# Designing a minibinder against a PhiE125 gp8 family phage protein

Our target was a PhiE125 gp8 family phage protein from Rhodobacterales, or possibly one domain of it.

Target sequence: MRLTLTTPAADLPVSLEEAKRHCRVEADDTEDDQLLEGLIAAAVDYLDGPSGILGRAIITQTWLLELPSFPVKLDLPLEPVRSVTITYLDASGAEQTLPEGAYELNARPSQRTQLALVSGTQMPVLKDTSWPVRISIIAGFGGANACPPGLKVAIKMIVGLWYEHREAIMPVDVNSGWPAPVGALLARWRIPL

Starting binder, 80 residues: SKEQEARFLRFIARGLVRYAKRTYRGKTPEEKEIVEKAKELLAFLKSLGDDVSDDELAEIQRRIEELSALVYEHRKRRKQ

The site centred on a helical stretch of the target from Asp33 to Tyr46, flanked by residues near the N-terminus and by Trp162 and the loop after it. The binder faced it with its first and third helices. All structures and binding effects here were computed, not measured, and could be mistaken. Each variant was made from the running best and compared with it.

## Q4A

We begin in the binder's first helix, where Gln4 only grazed the target's Arg166 and Glu167. With mutant Q4A, predicted target binding diminished. Alanine kept no steady contact, so even that light touch from a longer polar side chain may have been useful.

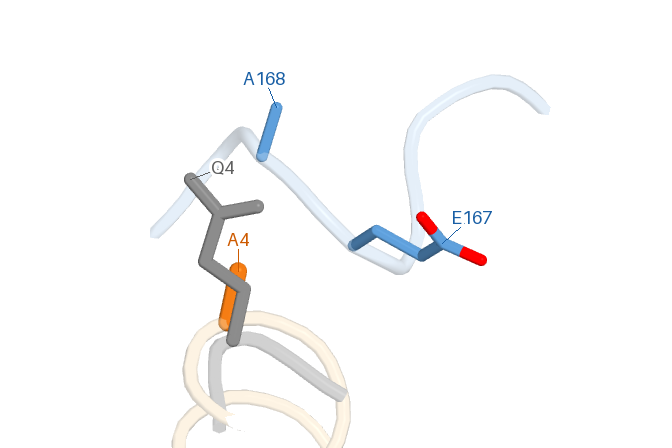
Q4A near the target's Glu167 and Ala168, with the old side chain in gray, the new one in orange and target residues in blue. Dashes in these pictures mark polar contacts in a single prediction; the description keeps to bonds found in a majority of the models.

## L41F

Leu41, in the binder's second helix, had no lasting contact with the target. Following L41F, the binder was predicted to bind more tightly, and this became the running best. Phenylalanine stayed away from the target too, so contacts did not explain the gain. Better packing within the binder was one possibility.

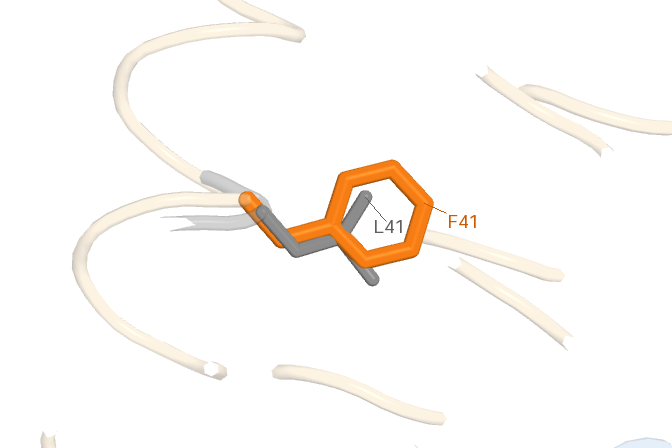
L41F, with no target residue close enough to be drawn.

## L16Y

Back in the first helix, Leu16 rested against the target's Gly38. Predicted binding after L16Y deteriorated sharply, and the complex could not be modelled with confidence. A glycine lets a neighbouring helix come very close, and tyrosine was probably too large for that space.

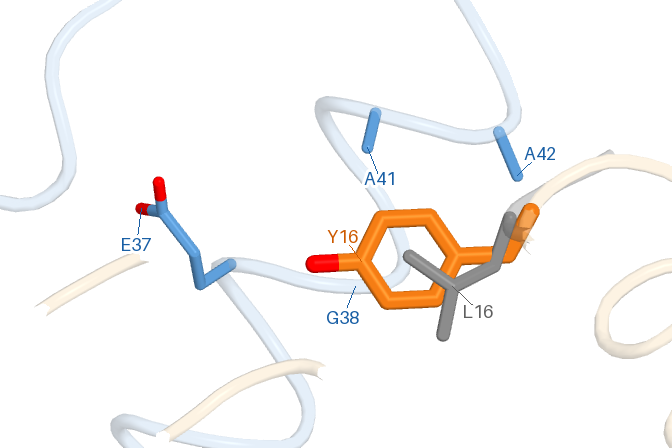
L16Y laid onto the earlier design's pose, near the target's Glu37, Gly38, Ala41 and Ala42.

## R22Y

Further along that helix, Arg22 lay against the target's Leu5 and held Asp48 through a salt bridge and a backbone hydrogen bond. The status of R22Y was a predicted affinity far below the running best. No reliable binding arrangement emerged. Perhaps a rigid ring could not fit where a flexible chain had lain.

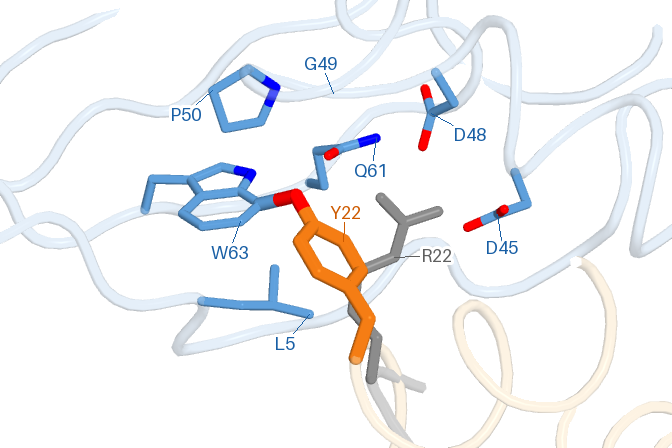
R22Y with the target's Leu5, Asp45, Asp48, Gly49, Pro50, Gln61 and Trp63.

## R22E

The R22E variant reversed the charge of that same arginine, the partner of the target's Leu5 and Asp48. It was predicted to be much the weaker binder. Again the binder's placement was uncertain. A carboxylate beside the target's Asp45 and Asp48 would likely have been repelled.

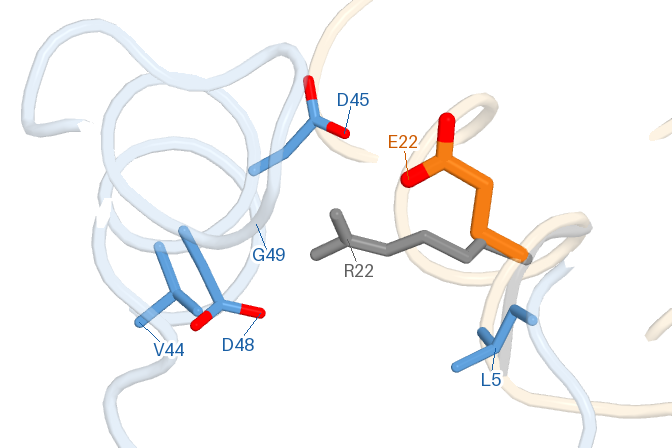
R22E laid onto the earlier design's pose, near the target's Leu5, Val44, Asp45, Asp48 and Gly49.

## E5Y

Glu5, early in the first helix, sat close to a like charge, the target's Glu167. The E5Y mutant was expected to bind far less avidly than the running best.

Tyrosine lay against Glu167 and hydrogen-bonded to the backbone of Arg166, while the binder's Phe8 reached the target's Val172. However, the binder's Arg7 and Phe11 lost their packing on Met170 and Pro171, respectively. Disturbing the fit to this target loop may have cost more than relieving the repulsion gained.

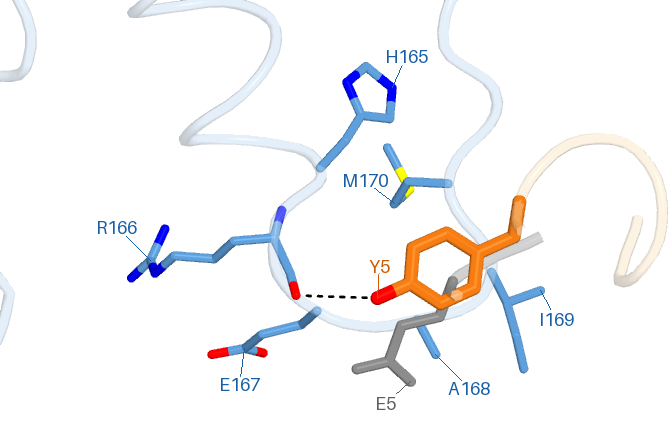
E5Y beside the target loop from His165 to Met170.

## T23W

Thr23, at the far end of the first helix, just brushed the target's Pro8 and Ala9. With mutant T23W, computed target binding diminished greatly. The model offered no trustworthy complex, so we could only infer that the large indole ring lacked room.

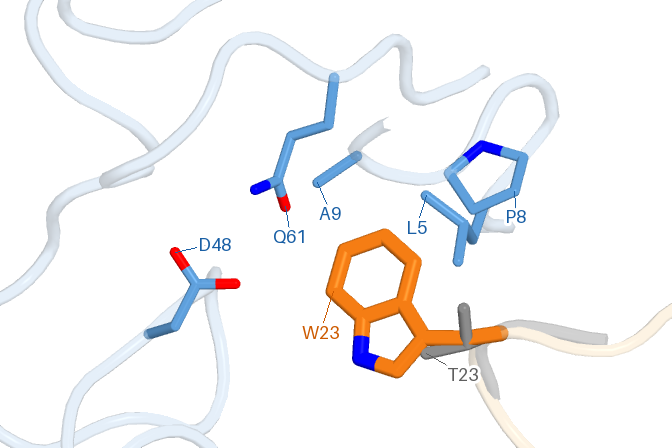
T23W with the target's Leu5, Pro8, Ala9, Asp48 and Gln61.

## R75Q

In the third helix, Arg75 formed salt bridges with the target's Asp11 and Glu37, packed against Leu12 and Glu37, and hydrogen-bonded to the backbone of Val14. Following R75Q, the binder was predicted to bind far less tightly. It found no convincing position on the target. Glutamine, shorter and neutral, presumably could not anchor this acidic patch.

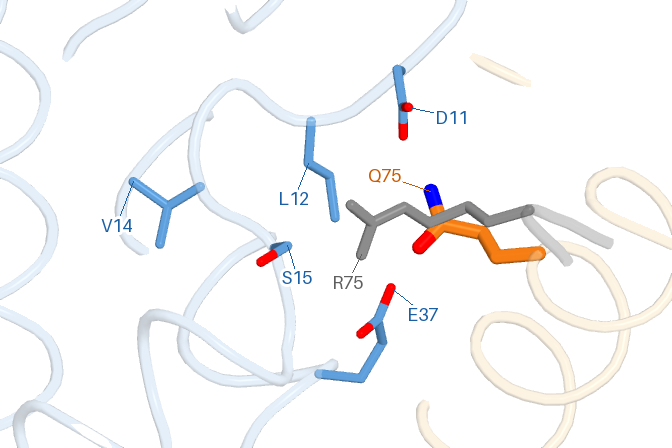
R75Q with the target's Asp11, Leu12, Val14, Ser15 and Glu37.

## G15H

Gly15, midway along the first helix, made only faint contact with the target's Ala41, Ala42, Asp45 and Tyr46. Predicted binding after G15H improved greatly, and the mutation joined L41F in the running best.

Histidine packed against Ala42, Asp45 and Tyr46 and hydrogen-bonded to Asp45. It apparently filled a gap with a ring that could also satisfy a polar neighbour. Glycine is a poor helix former, so replacing it may have steadied the binder too.

The surroundings also shifted. The binder's Arg18 gained a hydrogen bond to the backbone of Asp45, and its Tyr19 settled against that residue. Arg22 traded its salt bridge with Asp48 for a hydrogen bond to the target's Ser51. The binder's Phe11 and Ser68 lost backbone-mediated hydrogen bonds to Tyr46 and Gln34, respectively.

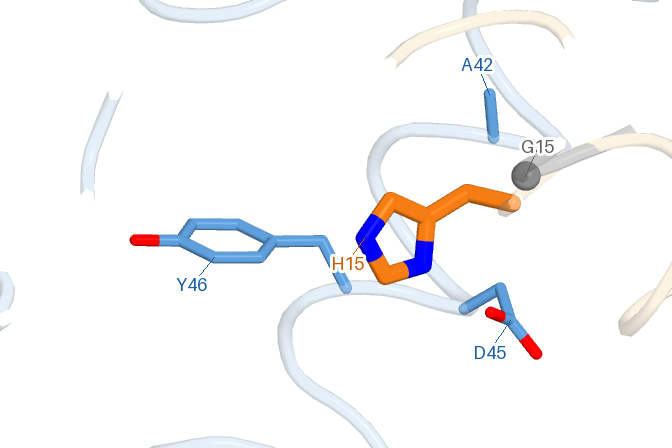
G15H with the target's Ala42, Asp45 and Tyr46.

## S1H

Ser1, at the binder's N-terminus, made no steady contact with the target. The status of S1H was a predicted affinity about level with the running best, which stayed in place. Histidine only skimmed the target's Glu167, probably too lightly to matter.

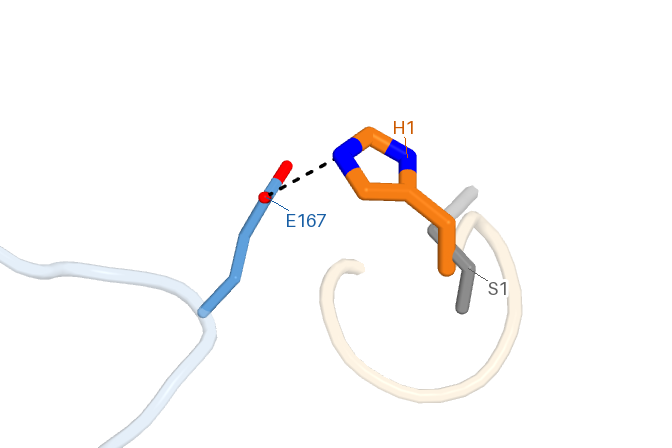
S1H near the target's Glu167.

## S1N

The S1N variant put asparagine in place of the same unengaged serine. It was predicted to be neither appreciably stronger nor weaker, and was not kept. Asparagine formed no lasting contact either, suggesting that this terminus contributed little.

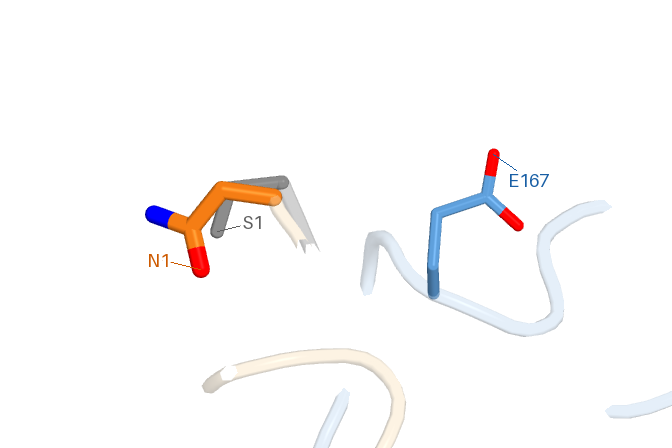
S1N near the target's Glu167.

## R22M

We return to the binder's Arg22, which by this point lay against the target's Leu5 and hydrogen-bonded to Ser51. The R22M mutant was expected to bind about as well as the running best, and arginine stayed.

Methionine packed on the target's Leu5 and Trp63, so a positive charge seemed dispensable here. A flexible, non-acidic chain would fit all the results at this position, although tyrosine and glutamate were tried before G15H, when the Asp48 salt bridge was still present.

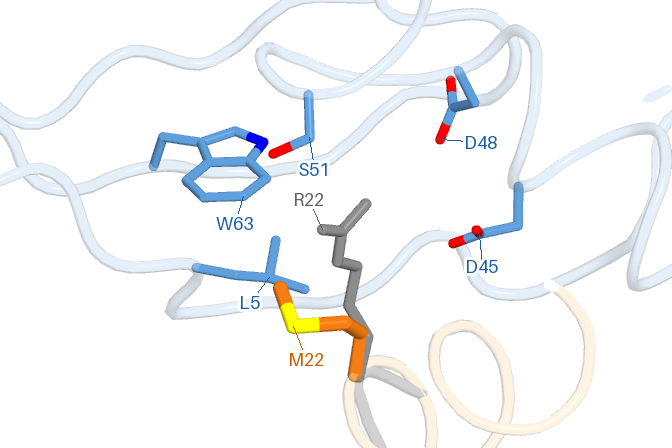
R22M with the target's Leu5, Asp45, Asp48, Ser51 and Trp63.

## I12V

Ile12, in the first helix, nestled against the target's Leu39 and Trp162. With mutant I12V, predicted target binding was essentially preserved, and the running best stood. Valine lost Leu39 but kept Trp162, which suggested that the tryptophan contact was enough.

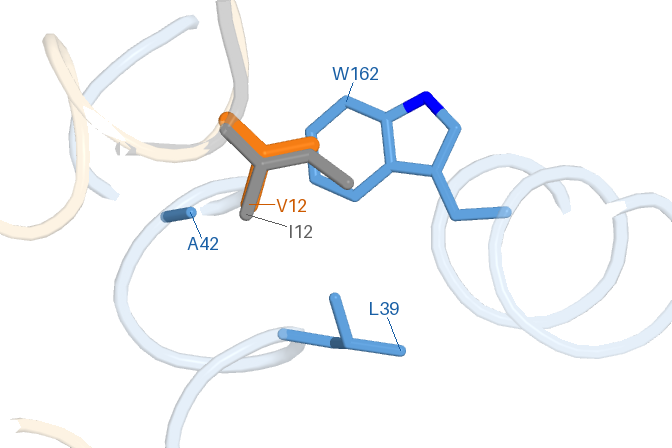
I12V with the target's Leu39, Ala42 and Trp162.

## Y72N

Tyr72, in the third helix, spread across the target's Leu16, Asp33, Gln34 and Glu37. Following Y72N, the binder was predicted to bind less tightly.

Asparagine touched only Glu37, hydrogen-bonding to it, and the binder's Arg75 lost its packing there. Further away, the binder's Ile12 gained Ala42, Arg22 switched from Ser51 back to Asp48, and Glu5 approached the like-charged Glu167. The new hydrogen bond probably could not replace the ring's broad coverage.

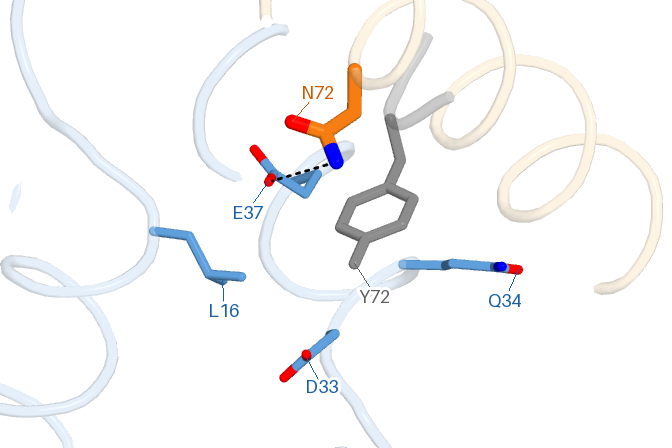
Y72N with the target's Leu16, Asp33, Gln34 and Glu37.

## F8R

Phe8, in the first helix, leaned on the target's Trp162 and Arg166. Predicted binding after F8R improved, giving a new running best.

Arginine packed against Trp162 and His165, and hydrogen-bonded to His165 and to the backbone of Trp162. Its long chain seemingly preserved the packing while its tip reached polar partners that phenylalanine could not use. Elsewhere, the binder's Tyr72 lost touch with the target's Leu16.

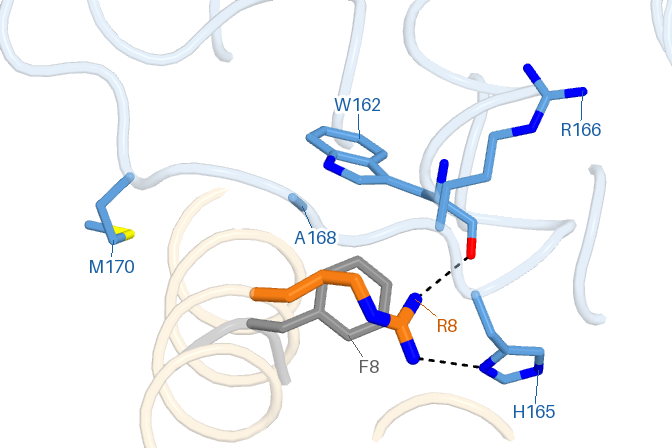
F8R with the target's Trp162, His165, Arg166, Ala168 and Met170.

## The overall best: L41F + G15H + F8R

This design was predicted to bind far better than the start, with a confidently modelled interface.

Final sequence: SKEQEARRLRFIARHLVRYAKRTYRGKTPEEKEIVEKAKEFLAFLKSLGDDVSDDELAEIQRRIEELSALVYEHRKRRKQ

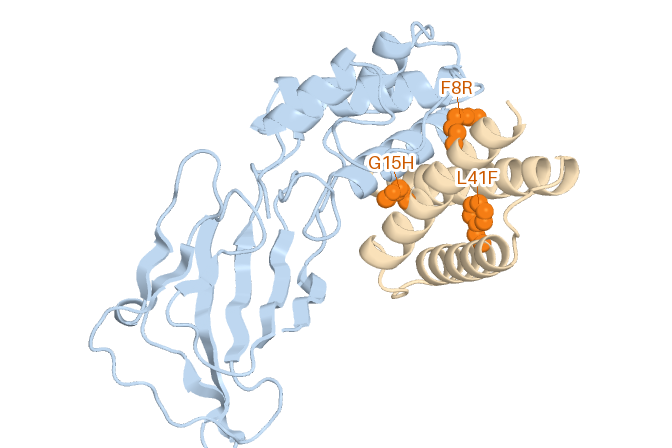
The whole final complex, with the target in pale blue, the binder in pale orange and the side chains changed from the start as orange spheres.

## What this target wants from a binder

The predictions favored a first helix that engaged the target's Asp45 and Tyr46, using a hydrogen-bonding ring at binder position 15, supported by Arg18 and Tyr19. Around the target's Trp162, they favored a long hydrogen-bond donor at position 8 and hydrophobic packing from Phe11 and from isoleucine or valine at 12.

On the third helix, they favored arginine at 75 for the target's Asp11 and Glu37, and a broad aromatic side chain at 72. Phenylalanine at 41 helped from outside the interface. Position 22 accepted arginine or methionine, and position 1 seemed indifferent.

The changes to avoid, by these predictions, were large aromatics at binder positions 5, 16, 22 and 23, an acid at 22, and shorter side chains at 4, 72 and 75.